# Shaping a minibinder for a YokE-like PH domain

The target is a YokE-like PH domain-containing protein.

Target sequence: MPNLEEIKQQLSHVGGIENLFGRKEIKELPAILWDNEIVEGMITGTYNNGMGALFATNKRLIFVDKGLLFGLKVEDFPLDKITSIQYETGLIFGKITIFASGNKAVIKDTEKNLTRNFSEIIRVKIDNFNKKPEDVNTQISPENIELSMEDKIQQLERLLKLKEAGILTDEELATQKAKILN

Starting minibinder: SDVENLTEEELEAHREQLRRVLRKAIKYNGGPVVGKVEGVDYLIPADDGFEAAAKILFDAIIAALRRAARQ

Co-folded model of the target and the binder:
């Protein structure tokens, strides 16, 4: 299970209005994440009239809403169950809509600058799951904890494209490259 | 580009949206919150001073958007 320091390192590249919003939710992640689950992004917003954070991992989207007095609300959307994601940006805030297996989740009041980028990253992840229908017959027990060599090569190509586009720094590239090659 | 053509009514609607989000954030934080615009922190108190601080933050956001639109 990733500990809090590992999660903070995984999220060190998230920008925007992350100040006091979402810090309570990040502290909850060690108890929520699965073994070998990696947090790849977050965005704060309002869901079901509660303010919290939507996290993107290598396995799912997770909305976490930690109340002040009582209650921790956790709702997850496994990537293989998401059919589509839509986003909308206004002047200051954005909105993300997740369509998953007969469910619809609307995350409102998201930071405008993060809304498009977060949504596009997730659209790519959804698209990749939809391109592998043969995985339904995988009998390898425990949800394989290791990426195939082909998946690793594909992820490295994505990282190189992000670096070439100026989206990643050299330090970020080195960190992500090490995770992929592990 | 859209920020350059806002009517007074549109500006007020955006101000109300920010105000609502800040109220929710204060409620879930249990106290003051901080907004950040262009690296500057803006403290938003939970009680006295909220409206003035929220207006200052809103004006900072609009000014920042106008600066970005000129590029």
């Amino acid at each position: 299970m990733p500990n809090l320091e590992e999660i903070k390192q995984q999220l060190s590249h998230v920008g925007g209005i992350e100040n006091l919003f979402g810090r309570k939710e990040i502290k909850e992640l060690p108890a929520i994440l699965w073994d070998n689950e990696i947090v790849e992004g977050m965005i704060t917003g309002t869901y079901n009239n509660g303010m919290g954070a939507l996290f993107a991992t290598n396995k799912r989207l997770i909305f976490v809403d930690k109340g002040l007095l009582f209650g921790l609300k956790v709702e997850d959307f496994p990537l293989d169950k998401i059919t589509s994601i839509q986003y909308e940006t206004g002047l200051i805030f954005g909105k993300i809509t997740i369509f998953a297996s007969g469910n619809k989740a609307v995350i409102k009041d998201t930071e405008k600058n993060l809304t498009r980028n977060f949504s596009e990253i997730i659209r790519v992840k959804i698209d990749n799951f939809n391109k592998k229908p043969e995985d339904v017959n995988t009998q390898i027990s425990p949800e394989n904890i290791e990426l195939s060599m082909e998946d690793k090569i594909q992820q490295l190509e994505r990282l190189l494209k992000l670096k070439e586009a100026g989206i990643l720094t050299d330090e970020e590239l080195a960190t992500q490259k090490a995770k992929i090659l592990n | 580009s859209d920020v350059e053509n806002l009517t007074e009514e549109e500006l007020e609607a955006h101000r109300e949206q920010l105000r609502r989000v800040l109220r929710k954030a204060i409620k879930y934080n249990g106290g003051p919150v901080v907004g950040k615009v262009e690296g500057v922190d803006y403290l938003i108190p939970a009680d006295d001073g909220f409206e003035a601080a929220a207006k200052i933050l809103f004006d900072a956001i609009i000014a920042a958007l106008r600066r970005a639109a000129r590029q």

Every structure and outcome here is a computed prediction, with no affinity measurement behind it.

## 1. Binder positions 25 and 58

What happens with valine in place of Ala25, in the first helix, and leucine in place of Phe58, in the second?

Result: The variant ranks worse than the starting design, which remains the incumbent, the best design so far. Ala25 sits against target Phe21 and Met51, and Phe58 against target Ile92. With both replaced, no reliable binding pose emerges, so crowding by valine and loss of the aromatic ring are only possible explanations.

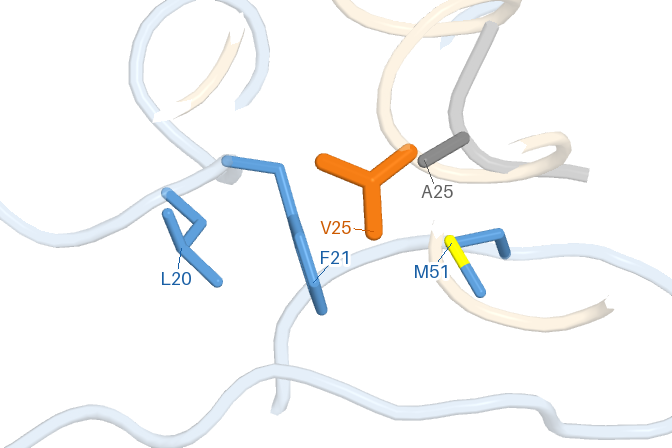
Valine in place of Ala25 near target Leu20, Phe21 and Met51, with the old side chain gray, the new one orange and the target blue. Here and below, any dashes link polar atoms that lie close in one sampled model; some don't hold up in repeat predictions, and the text doesn't count them.

## 2. Binder positions 1 and 14

How does the binder fare with proline in place of Ser1, at its tip, and asparagine in place of His14, in the first helix?

Result: The pair is predicted to improve binding and is carried forward. Ser1 has no lasting contact, whereas Pro1 grazes target Leu91. Asn14 rests on that same leucine, as histidine did. Proline's nonpolar ring may help cover Leu91, but the replacements cannot be credited separately.

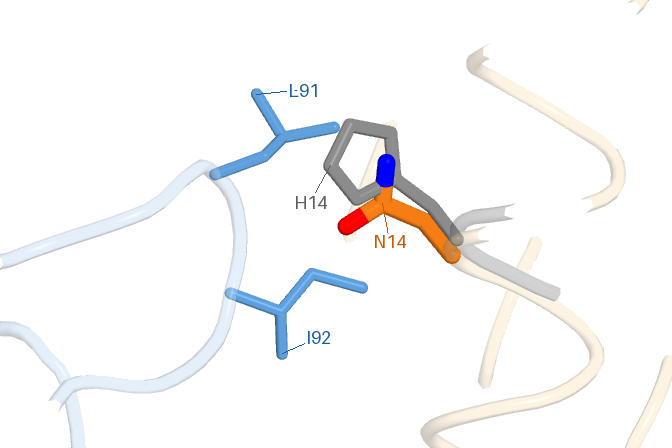
Asparagine in place of His14, beside target Leu91 and Ile92.

## 3. Binder positions 62 and 65

What about leucine in place of Ile62 and phenylalanine in place of Leu65, both in the second helix?

Result: This variant ranks lower, and the incumbent stays. Both original residues nestle against target Leu91. Phe65 keeps that contact and reaches target Lys112, but Leu62 only brushes Leu91. The fit around this leucine may depend on shape as much as on hydrophobicity.

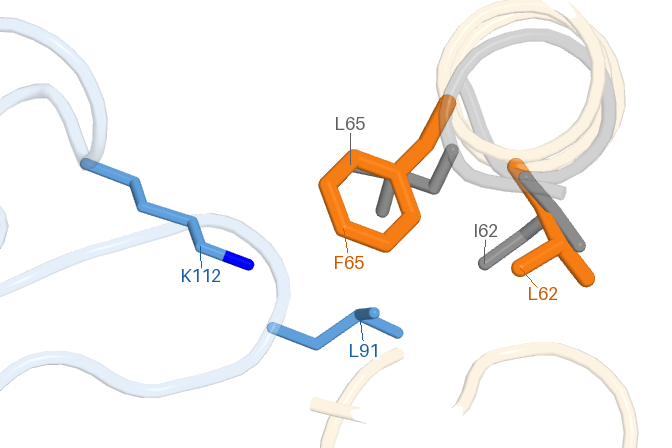
Leucine in place of Ile62 and phenylalanine in place of Leu65, with target Leu91 and Lys112.

## 4. Binder position 28

What does lysine in place of Tyr28, late in the first helix, do?

Result: It is expected to enhance affinity, and the variant becomes the incumbent. Like tyrosine, Lys28 lies against target Met51 and makes a backbone hydrogen bond to target Lys24. In a shifted pose, it adds salt bridges to target Glu25 and Asp65 and hydrogen bonds to the backbone of target Met51 and Lys66. Acidic side chains and backbone oxygens suit a positively charged amine, which probably explains the gain.

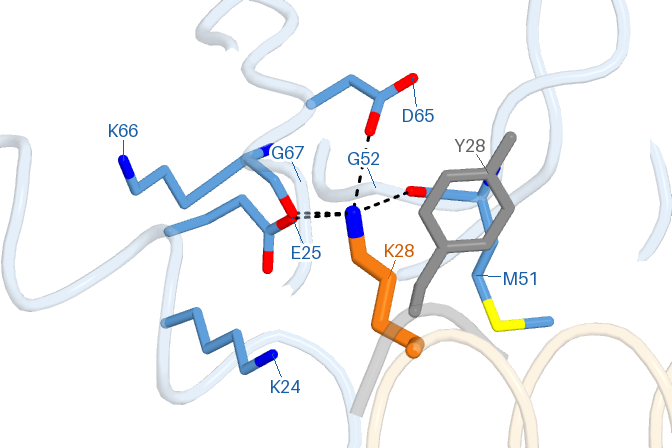
Lysine in place of Tyr28, among target Lys24, Glu25, Met51, Asp65 and Lys66.

## 5. Binder positions 28 and 65

How do leucine in place of Lys28 and histidine in place of Leu65 compare?

Result: The variant ranks far worse and is set aside. Leucine cannot form the salt bridges of Lys28, and histidine puts a polar ring where Leu65 meets target Leu91. Either could be costly, but the complex cannot be placed with confidence, so the new contacts are unknown.

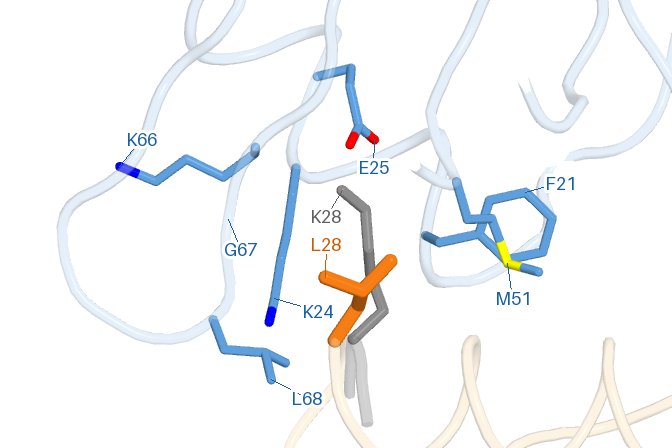
Leucine in place of Lys28, near target Glu25, Met51 and Lys66.

## 6. Binder positions 58 and 61

What follows from tyrosine in place of Phe58 and arginine in place of Ile61, in the second helix?

Result: Together they are predicted to destabilize the complex greatly, so the incumbent holds. Both original residues lean on target Ile92. Tyr58 still does, while Arg61 trades that contact for a salt bridge with target Glu111. Binder Val33 also gains contact with target Leu20. These additions apparently fail to make up for more polar surroundings at Ile92.

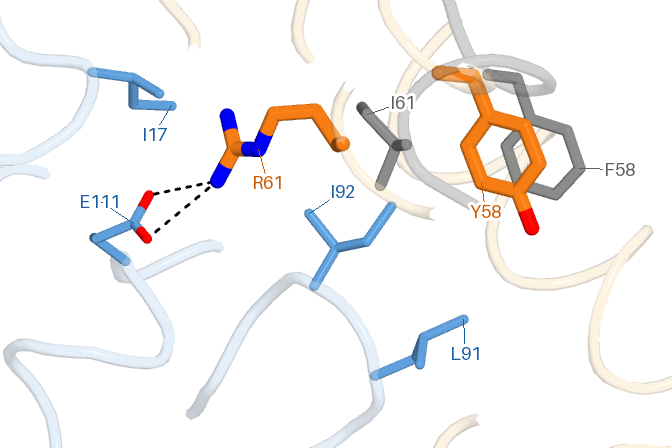
Tyrosine in place of Phe58 and arginine in place of Ile61, with target Leu91, Ile92 and Glu111.

## 7. Binder position 17

What is the effect of arginine in place of Gln17, in the first helix?

Result: It is expected to reduce affinity, and glutamine stays. Gln17 lies on target Phe93 and hydrogen bonds to target Asp109. Arginine keeps the Phe93 contact and forms a salt bridge with Asp109, so the contacts alone do not explain the loss. Perhaps the longer, charged side chain costs more to immobilize and strip of water than the bridge repays.

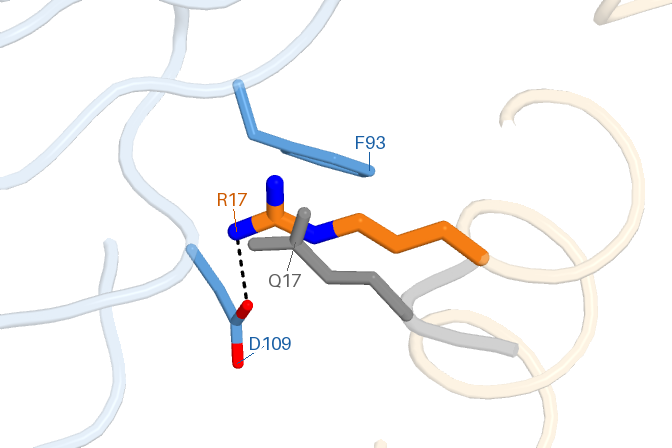
Arginine in place of Gln17, beside target Phe93 and Asp109.

## 8. Binder positions 3 and 61

What changes with methionine in place of both Val3, in the opening loop, and Ile61?

Result: The ranking is about the same, and the incumbent is retained. Met3 takes over valine's contact with target Leu91, and Met61 takes over isoleucine's with target Ile92, although binder Pro1 loses a contact it has by now made with target Gly90. Flexible, nonpolar methionine seems an adequate stand-in at these positions.

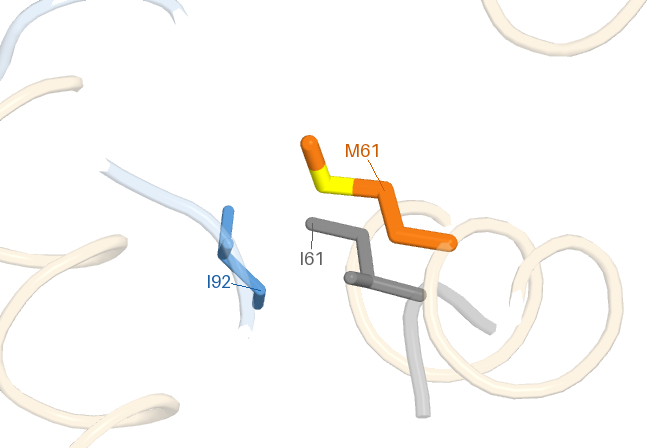
Methionine in place of Ile61, next to target Ile92.

## 9. Binder positions 27 and 65

How does the design respond to tryptophan in place of Lys27, in the first helix, and glycine in place of Leu65?

Result: The replacements are predicted to impair binding and are dropped. Trp27 only skims target Leu68, just as lysine does. Gly65 has no side chain and gives up the contact with target Leu91. That loss, along with glycine's tendency to loosen helices, is a plausible cause.

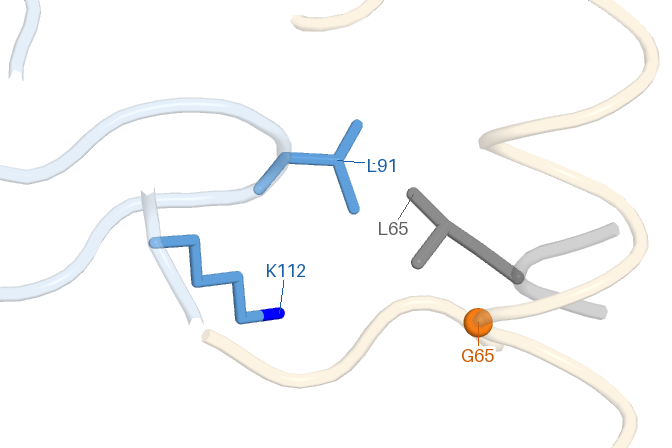
Glycine in place of Leu65, with target Leu91 and Lys112.

## 10. Binder positions 21 and 24

What comes of tryptophan in place of Val21 and leucine in place of Lys24, a turn apart in the first helix?

Result: This variant ranks higher and takes over as incumbent. Val21 touches target Phe93 and Asp109; as the pose shifts, Trp21 keeps both and extends to target Val14 and Met51. Leu24 retains lysine's contact with target Thr46 but not with Met51. The broad indole ring likely covers nonpolar surface that valine cannot reach, though leucine may share the credit.

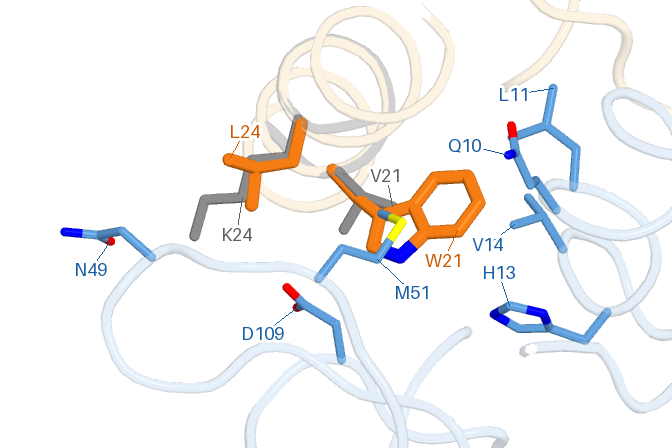
Tryptophan in place of Val21 and leucine in place of Lys24, near target Val14, Met51 and Asp109, with the old binder laid onto the new pose.

## 11. Binder positions 17 and 18

What about glutamate in place of Gln17 and histidine in place of its neighbor Leu18?

Result: The variant ranks worse and is not kept. Glu17 stays on target Phe93, but the hydrogen bond to target Asp109 gives way to a close approach of negative charges. His18 contacts target Ile92, where leucine contacted Phe93. Charge repulsion and poorer nonpolar cover for Phe93 may both contribute.

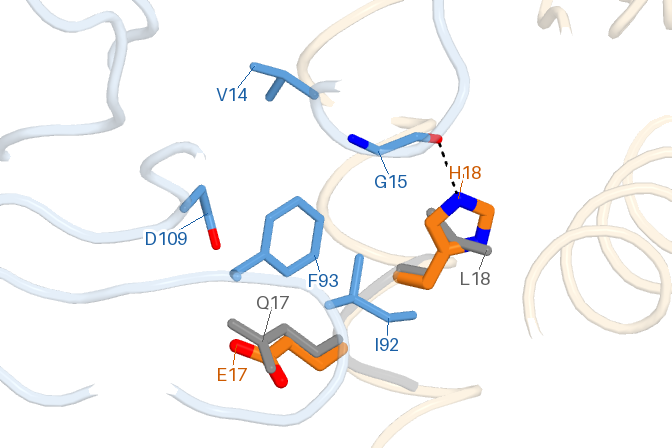
Glutamate in place of Gln17 and histidine in place of Leu18, with target Ile92, Phe93 and Asp109.

## 12. Binder positions 21 and 28

What if the starting residues return, with valine in place of Trp21 and tyrosine in place of Lys28?

Result: The reversal is expected to reduce affinity sharply, and the incumbent stands. Val21 falls short of target Val14 and Met51. In a shifted pose, Tyr28 lies against target Phe21, Lys24, Glu25 and Met51 and makes hydrogen bonds, including one to Glu25, but the salt bridges are gone. Its extensive contacts apparently cannot offset losing both the charge and the tryptophan.

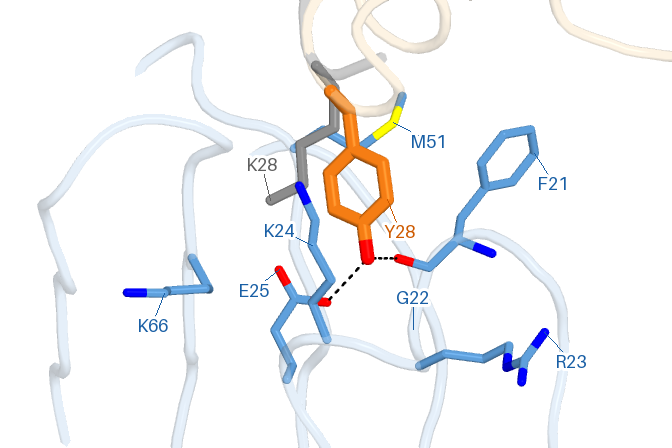
Tyrosine in place of Lys28, among target Phe21, Lys24, Glu25 and Met51.

## 13. Binder position 32

What does glycine in place of Pro32, in the loop after the first helix, do?

Result: Predicted binding is essentially unchanged, and proline is kept. Neither residue makes a lasting contact with the target, which may be why swapping a rigid residue for a flexible one matters so little.

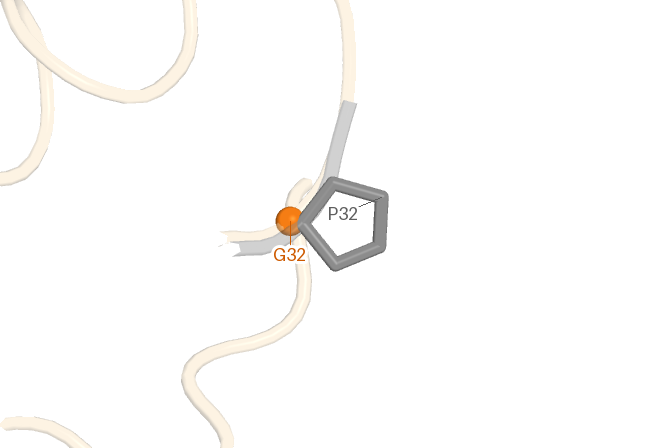
Glycine in place of Pro32, with the old binder laid onto the new pose and no target residue close enough to draw.

## 14. Binder positions 24 and 25

How does the binder fare with tryptophan in place of Leu24 and valine in place of Ala25?

Result: It ranks far lower, leaving the incumbent in place. Trp24 adds target Asn49 and Met51 to leucine's contact with Thr46, and Val25 adds target Phe21 to alanine's contact with Met51. The pose also shifts, suggesting that the extra bulk pushes the helix out of a better fit. Both variants containing Val25 rank lower, though neither tests it alone.

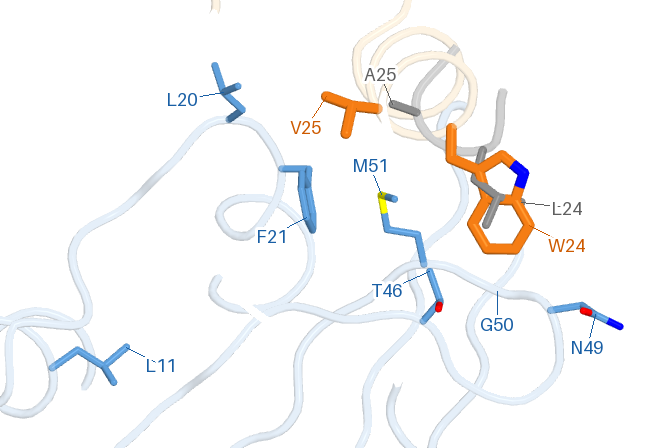
Tryptophan in place of Leu24 and valine in place of Ala25, near target Phe21, Thr46, Asn49 and Met51.

## 15. Binder positions 14 and 65

What happens with valine in place of both Asn14 and Leu65?

Result: The pair is predicted to impair binding severely and is discarded. Both positions still meet target Leu91, and Val14 also reaches target Ile92, while binder Pro1 loses target Gly90. These small contact changes hardly explain so large a drop. Valine branches close to the backbone and may sit poorly in these helices.

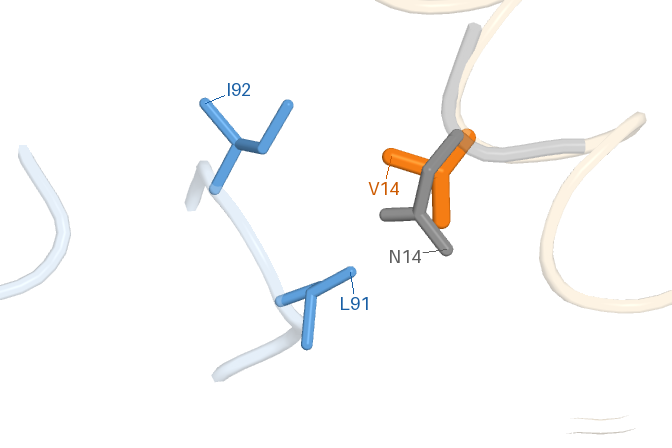
Valine in place of Asn14, beside target Leu91 and Ile92.

## 16. Binder positions 3 and 61

How do tyrosine in place of Val3 and phenylalanine in place of Ile61 compare?

Result: They are predicted to destabilize the complex, so the incumbent remains. Tyr3 keeps the contact with target Leu91 and Phe61 the one with target Ile92, but the pose moves and binder Pro1 leaves target Gly90. The methionine pair loses that Gly90 contact without penalty, so the bulk of the rigid rings is a likelier cause.

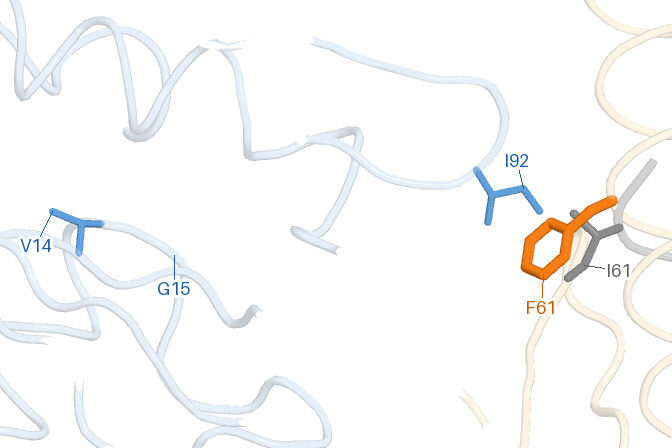
Phenylalanine in place of Ile61, with target Val14, Gly15 and Ile92.

## 17. Binder positions 18 and 61

What follows from arginine in place of Leu18 and alanine in place of Ile61?

Result: This variant ranks far worse and is not adopted. In the incumbent, Leu18 covers target Phe93 and Ile61 covers target Ile92. No dependable pose is found for the variant, but adding charge at one nonpolar contact while shrinking another could plausibly undo the hold on this target loop.

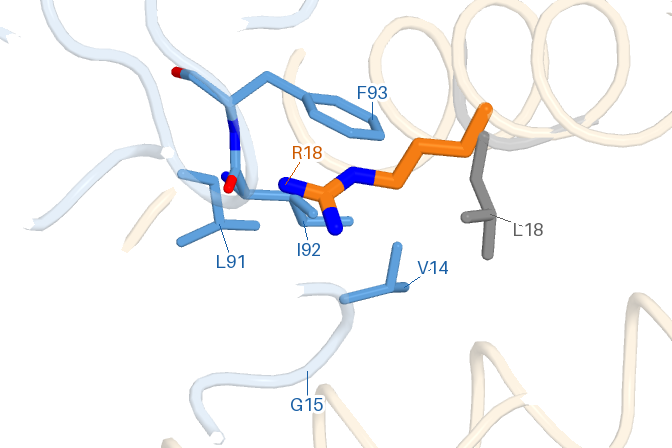
Arginine in place of Leu18 near target Leu91, Ile92 and Phe93, with the variant laid onto the earlier design's pose.

## 18. Binder positions 24 and 34

What is the effect of lysine in place of Leu24 and serine in place of Val34, in the first strand?

Result: The variant is expected to reduce affinity, and the incumbent is kept. The pose shifts, and binder Lys24 rests on target Met51, whereas leucine rests on target Thr46. Neither residue at position 34 makes steady contact with the target. Leucine may suit position 24 better, but serine could also weaken the binder's own strand.

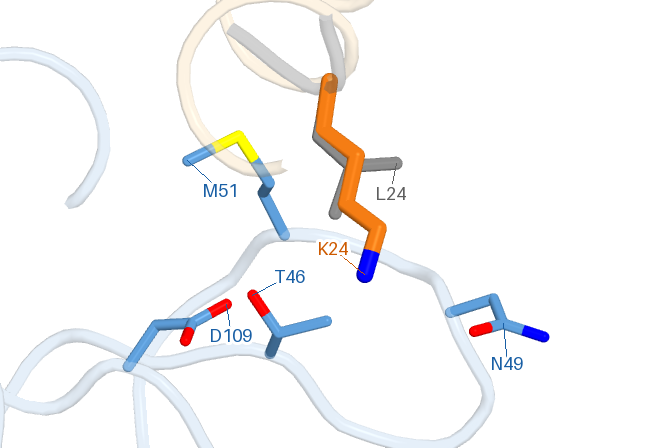
Lysine in place of Leu24, near target Thr46, Asn49, Met51 and Asp109.

## The final design

The best design is variant 10, which carries Pro1, Asn14, Trp21, Leu24 and Lys28. It ranks far better than the start, and its interface is predicted with confidence.

Final sequence: PDVENLTEEELEANREQLRRWLRLAIKKNGGPVVGKVEGVDYLIPADDGFEAAAKILFDAIIAALRRAARQ

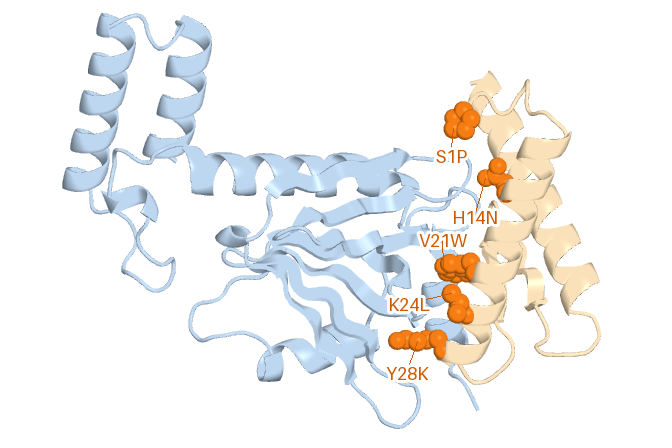
The whole final complex, with the target pale blue, the binder pale orange and side chains that differ from the start as orange spheres.

## What this target wants

The predictions favor a close, mostly nonpolar fit around the target loop from Gly90 to Phe93. Binder Pro1, Val3, Leu6, Asn14, Ile62 and Leu65 surround Leu91, Phe58 and Ile61 cover Ile92, and Leu18 covers Phe93. Methionine appears tolerated at binder positions 3 and 61. Every variant replacing Leu18 or Leu65 ranks lower, though always with a second replacement present.

Along the first helix, the predictions favor neutral glutamine at 17 to hydrogen bond with target Asp109, a large aromatic at 21 spanning target Val14, Met51 and Phe93, medium-sized leucine at 24 and small alanine at 25. The clearest single gain is lysine at 28, paired with target Glu25 and Asp65.

They disfavor charge at binder positions 17, 18 and 61, added bulk at 24 and 25 together, and paired aromatic rings at 3 and 61. An extra contact or salt bridge does not by itself improve predicted binding; it seems to help only when it preserves the fit around it.